Our target is a PTS sugar transporter from Bacillaceae, or possibly one domain of it.

Target sequence: MRSKKTLIHAAVDINQTANQFKSSIVLVMDNKVVDAKSMLGLSNSVLTSDFFRLEIYGEDAEEAKKAMRDVFLSNGLPVEISNK

Starting minibinder: HHHHPSPEDLEVLKEVVELLKIVVKLLEKLLKKIEKYGKTEEDEDEFEPIFYLYLYTLQKFEKYKQKNGNVGTGKAEELKNKANKLLFKIVYN

The predicted pose of the binder on its target:
């Protein structure tokens, strides 16, 4: 299990990355959708979940998908990005 | 016709602005210390409670915005953007 300090750093890193893109970047959970560009929502998700599924839509979506995979990987967090 | 926040809502917004000012001040102080002396484990211990104070403040701000939209939120949004930039600088220092 990662320390809370490591997860906080991950949340800040992921949030900054998401905000670089025009695309919609959301974490999809069983019963809610969380905006990765929201520090509050993203941090709550990162601190409480072991698995992350993203949906990304927009004109720069392909660049955003690559960056989001990279930032989750660099922070040691598994992620799945929906291909629709 | 525009929505008018209640006096109680305006007190919440005032509290949010004051808490954000505190968060920004603490982050600026911590960042200056890190930039001058290098990042230490004690700095990580100092960072964590500031981050949770920030999240607490954002929760109050979000509740205000759910009820009132962006009425009167300019200063709080400015401080929120500043806090986010400081957080990133601390994490990547």
């Amino acid at each position: 299990m990662r320390s809370k300090k490591t997860l906080i750093h991950a949340a800040v890193d992921i949030n900054q990355t998401a905000n670089q893109f025009k695309s919609s970047i959301v974490l999809v959970m069983d019963n809610k959708v969380v905006d990765a560009k929201s520090m509050l929502g993203l941090s709550n998700s990162v601190l409480t979940s072991d698995f992350f599924r993203l949906e990304i839509y927009g004109e720069d979506a392909e660049e955003a998908k690559k960056a989001m995979r990279d930032v989750f990987l660099s922070n040691g967090l598994p992620v799945e990005i929906s291909n629709k | 016709h525009h929505h008018h926040p209640s006096p109680e809502d305006l007190e919440v917004l005032k509290e949010v602005v004051e808490l954000l000012k505190i968060v920004v001040k603490l982050l600026e102080k911590l960042l200056k210390k890190i930039e001058k002396y290098g990042k230490t484990e004690e700095d990580e211990d100092e960072f964590e409670p500031i981050f949770y104070l920030y999240l607490y403040t954002l929760q109050k701000f979000e509740k205000y915005k759910q009820k009132n939209g962006n009425v009167g939120t300019g200063k709080a949004e400015e401080l929120k953007n500043k806090a986010n930039k400081l957080l990133f600088k601390i994490v990547y220092n």

The structures we discuss are all computed, so every effect on binding is a prediction and not a measurement.

We begin with Val91Pro, in the binder's third helix, where valine rests against the target's His9 and Val12. If the binder carries this mutation, it is predicted to bind much less strongly. No reliable bound arrangement emerges. Proline lacks a backbone amide hydrogen and probably distorts the helix. The starting design remains our template, the best design so far, on which each variant is built.

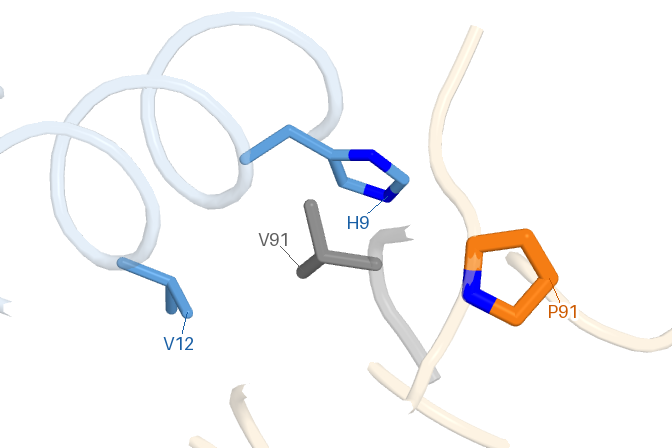
Val91Pro overlaid on the template's pose near target His9 and Val12, with the old side chain gray, the new one orange and target residues blue. Here and below, any dashes link polar atoms that lie close in one sampled model; the text follows the consensus of the predictions, so the two can differ.

Next we pair Glu44Gln with Leu55Arg, both in the second helix. Glu44 touches the target's Lys5 and hydrogen-bonds to its His9, while Leu55 lies against its Leu40 and Ser43. For this pair, predicted affinity worsens sharply, and the variant cannot be placed with confidence. A long, charged arginine may suit the surface around target Leu40 poorly, but we cannot separate that from losing the glutamate's charge.

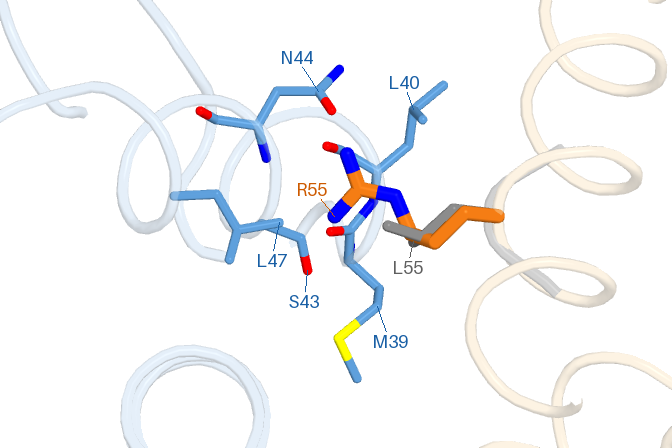
Leu55Arg overlaid on the template's pose, near target Leu40, Ser43 and Leu47.

Leu55Glu changes that same leucine on its own. In the model, it seems to diminish affinity greatly, again leaving the binding mode uncertain. Variants with either charge here have now fared badly, which suggests that target Leu40 needs a nonpolar partner.

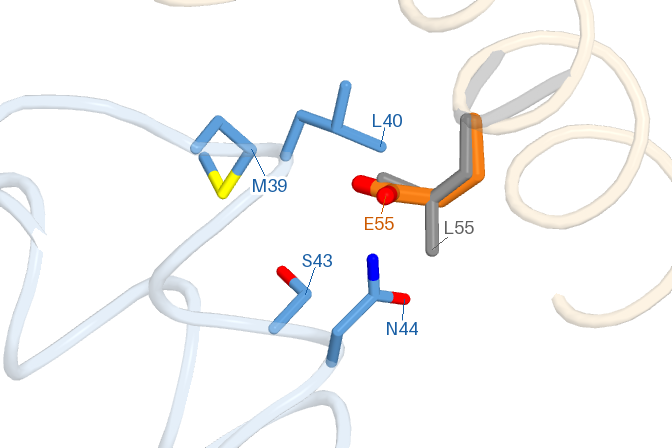
Leu55Glu overlaid on the template's pose, near target Met39, Leu40 and Ser43.

Further along the second helix, Glu62Asp shortens a side chain that only grazes the target's Leu40. With this mutation, we expect the binder to hold about as strongly. Aspartate keeps the charge and the faint contact, so presumably little is at stake. The template is unchanged.

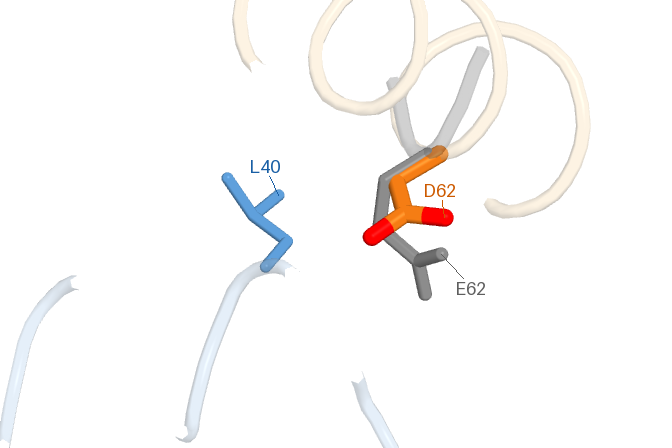
Glu62Asp beside target Leu40.

Now take Tyr52Met with Tyr92Asp. Tyr52, in the second helix, leans on the target's Ile8, and Tyr92, in the third, touches and hydrogen-bonds to its Asp13. Here, predicted affinity improves, and both mutations enter the template. Met52 lies against target Lys4, while Asp92 just brushes target Gln16. The binder's Glu48 also reaches Lys4 and its Phe47 meets target His9, though its Leu87 loosens from target Val12. Flexible methionine may let the helix settle closer to Lys4, but neither mutation can be credited alone.

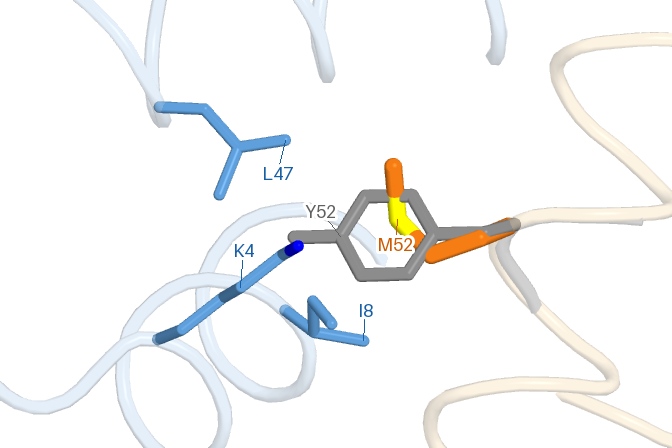
Tyr52Met among target Lys4, Ile8 and Leu47.

Phe51Gln replaces a second-helix ring that nestles among the target's Ile8, Val12, Met39 and Ser43. This seems to diminish modelled affinity severely, and no dependable complex results. A polar amide is probably a poor substitute for a broad aromatic face on this largely hydrophobic patch.

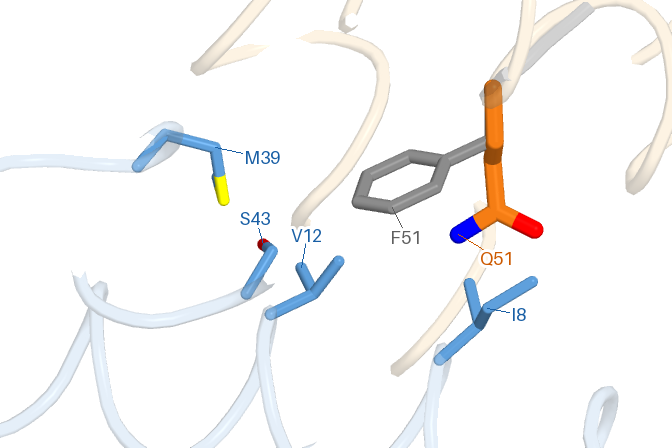
Phe51Gln overlaid on the template's pose, near target Ile8, Val12, Met39 and Ser43.

With Glu62Pro we return to a glutamate that, in the current template, sits against target Leu40. Given proline here, the binder is predicted to bind far less strongly, with no clear placement on the target. Since aspartate was tolerated, the likely problem is damage to the helical backbone.

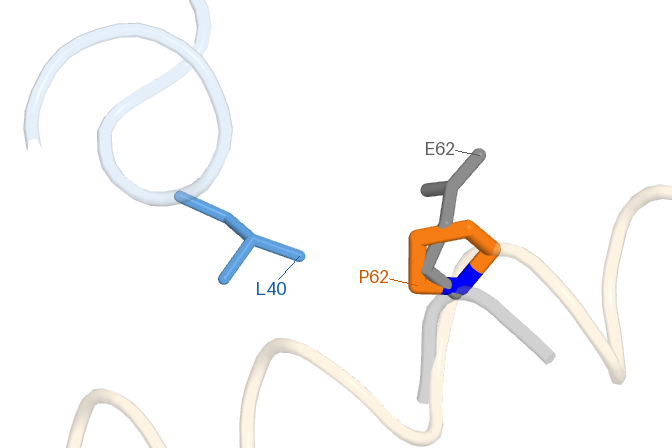
Glu62Pro overlaid on the template's pose, beside target Leu40.

Glu44His and Leu58Tyr come together in the second helix. Glu44 hydrogen-bonds to the target's His9, and Leu58 covers its Met39 and Leu40. The computed affinity worsens greatly, and the bound arrangement becomes uncertain. Histidine may forfeit the hydrogen bond, or tyrosine may be too bulky for the leucine's place. This pairing cannot tell us which.

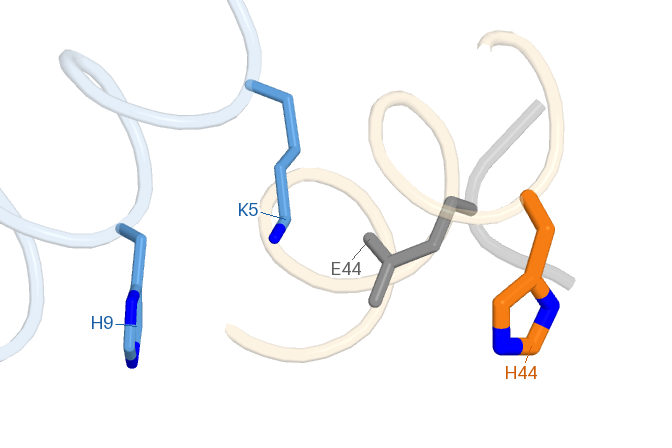
Glu44His near target Lys5 and His9.

Consider Asp45Glu with Glu48Tyr, on the same helix. Asp45 forms a salt bridge with the target's Lys5, while Glu48 forms one with its Lys4 and touches its Ile8. Together they seem to diminish predicted affinity. Glu45 preserves the bridge to Lys5. Tyr48 lies along Lys4, Lys5 and Ile8 but offers no charge, and the binder's Met52 loses Lys4. The missing salt bridge is a plausible cause, though it is not isolated.

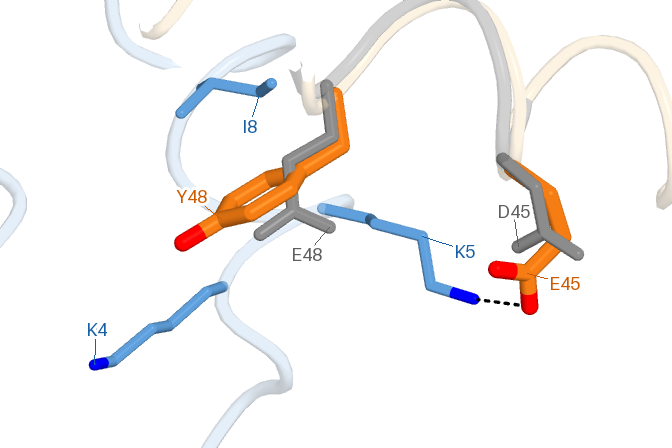
Glu48Tyr and Asp45Glu beside target Lys4, Lys5 and Ile8.

Then we have Phe51Val with Asp92Glu. Phe51 fills the patch around target Ile8, Val12 and Met39, whereas Asp92 hardly reaches target Gln16. If we make both mutations, binding is expected to be much weaker. The model finds no convincing placement. Shrinking the well-embedded ring looks like the stronger suspect, but this variant cannot settle it.

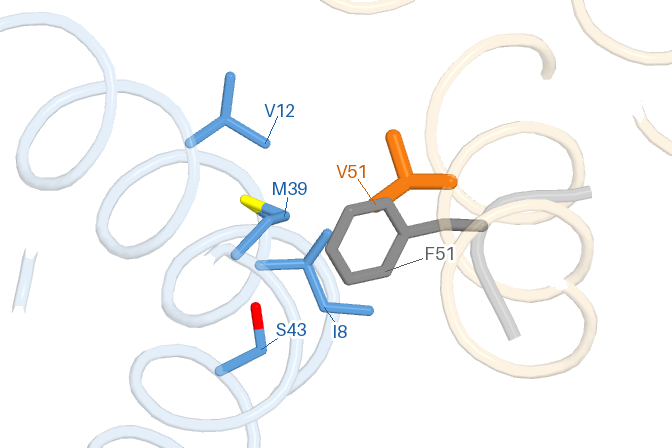
Phe51Val among target Ile8, Val12, Met39 and Ser43.

Asn84Gln lengthens a third-helix residue that has only glancing contact with the target's Met39. This time, predicted affinity worsens. The glutamine skims target Asn15 instead, and such faint contacts do not explain the loss.

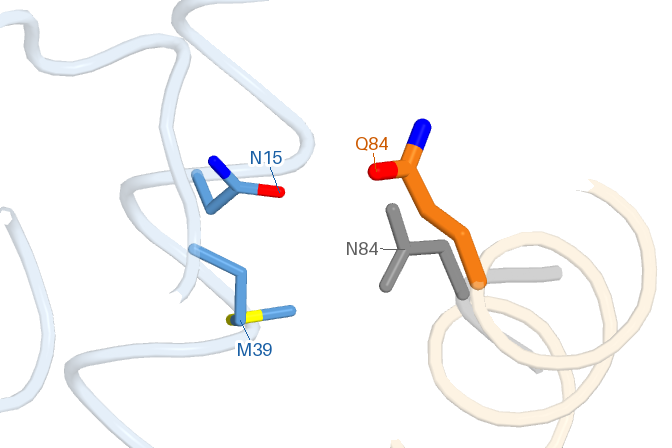
Asn84Gln near target Asn15 and Met39.

Lys65Ile arrives with Phe88Val. Lys65, in the second helix, has no lasting contact with the target, while Phe88, in the third, rests on its Val12 and Gln16. The pair seems to leave modelled affinity about intact. Ile65 stays clear of the target, and Val88 keeps only Gln16, but the binder's Leu87 returns to Val12 and may compensate. We carry neither mutation forward.

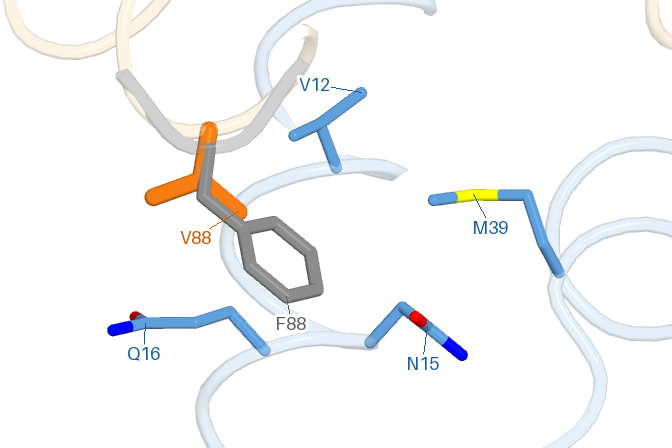
Phe88Val near target Val12, Asn15, Gln16 and Met39.

Phe88Tyr adds a hydroxyl to that same ring over target Val12 and Gln16. With this mutation, the binder is predicted to bind much more strongly, and the variant becomes our template. Tyr88 retains those contacts, lies against target Asn15, and hydrogen-bonds to both Asn15 and target Asn19. Tyrosine probably suits this boundary because its ring covers nonpolar surface while its hydroxyl reaches the amides beyond.

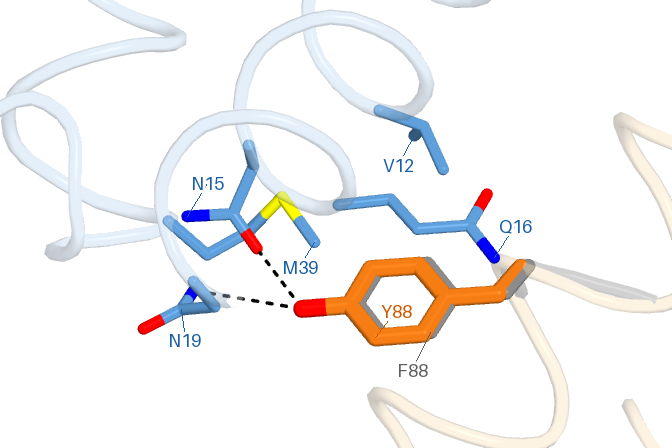
Phe88Tyr among target Val12, Asn15, Gln16 and Asn19.

Now we combine His4Asn with Tyr88Phe. The binder's His4 sits in a loop without sustained target contact, and Tyr88 makes the hydrogen bonds we just saw. In this case, computed affinity worsens sharply. Asn4 remains uninvolved, and Phe88 still touches target Val12, Asn15 and Gln16, but its hydrogen bonds are gone. New contacts from the binder's Val91 to target Asp13, and a hydrogen bond from its Asp92 to Gln16, do not make up the difference. Alongside the previous variant, this points to the hydroxyl.

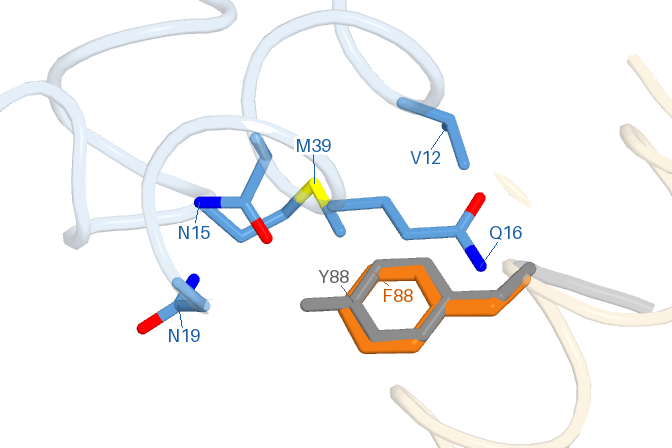
Tyr88Phe among target Val12, Asn15, Gln16 and Asn19.

Next door, Leu87Ile alters a residue at the fringe of the target's Val12 and Met39. It seems to leave predicted affinity essentially intact. Ile87 settles against Val12 and the binder's Glu62 against target Leu40, but its Phe47 and Glu48 slip off target Ile8. The gains and losses may cancel, and we keep leucine.

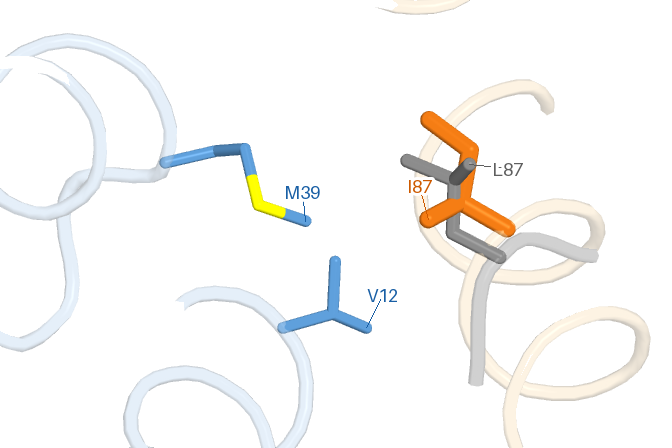
Leu87Ile near target Val12 and Met39.

Phe51Val, now by itself, removes the ring spanning target Ile8, Val12, Met39 and Ser43. Edited this way, the binder is expected to bind far less strongly. Valine reaches only Ile8, and the binder's Phe47 loses that residue, although its Asp92 gains a hydrogen bond to target Gln16. Being hydrophobic is apparently not enough here, and the side chain must also be large enough to span the patch.

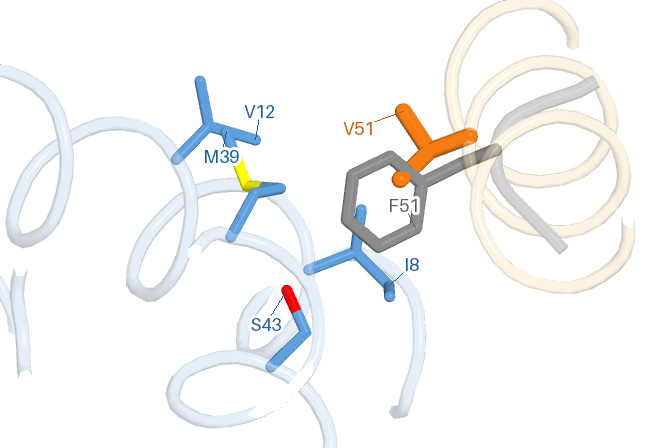
Phe51Val among target Ile8, Val12, Met39 and Ser43.

Ser6Thr changes a binder loop residue with no persistent target contact. For this variant, predicted affinity is roughly maintained. Threonine also stays off the interface, as we might expect of so conservative a swap, and the template stands.

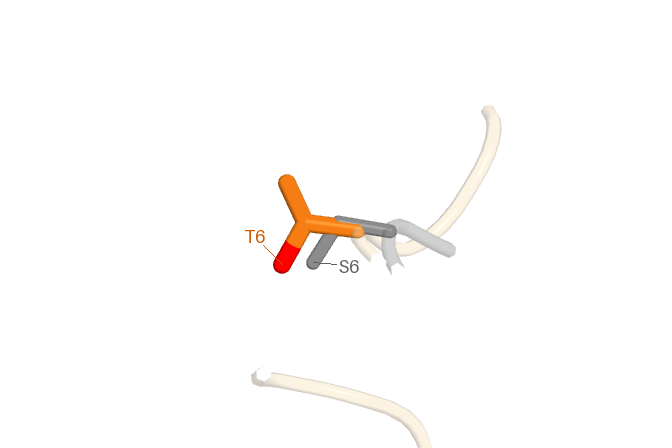
Ser6Thr, with no target residue close enough to be drawn.

The best design overall therefore carries Tyr52Met, Phe88Tyr and Tyr92Asp. Its modelled interface is confident, and it is predicted to bind far better than the starting design.

Final sequence: HHHHPSPEDLEVLKEVVELLKIVVKLLEKLLKKIEKYGKTEEDEDEFEPIFMLYLYTLQKFEKYKQKNGNVGTGKAEELKNKANKLLYKIVDN

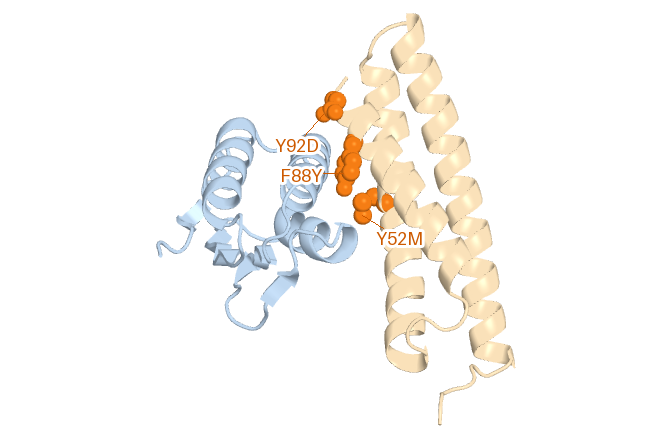
The final complex, with the target pale blue, the binder pale orange and the side chains that differ from the start shown as orange spheres.

So what does this target want? The predictions favor a hydrophobic center, with the binder's large Phe51 spanning target Ile8, Val12, Met39 and Ser43, and its Leu55 and Leu58 against target Leu40. The binder's Phe47 and Val91 extend that cover over target Ile8, His9 and Val12. At binder position 88 they favor tyrosine, whose hydroxyl reaches target Asn15 and Asn19. Acidic residues at binder positions 45 and 48 complement target Lys5 and Lys4, with Met52 alongside. The case for Asp92 is less clear, since it entered together with Met52 and sits near the like charge of target Asp13.

The predictions argue against a small or polar residue at binder position 51, charge at 55, glutamine at 84, and proline at the helical positions 62 and 91. Conservative swaps at 6, 62 and 87 appear tolerable, but bring no clear predicted gain.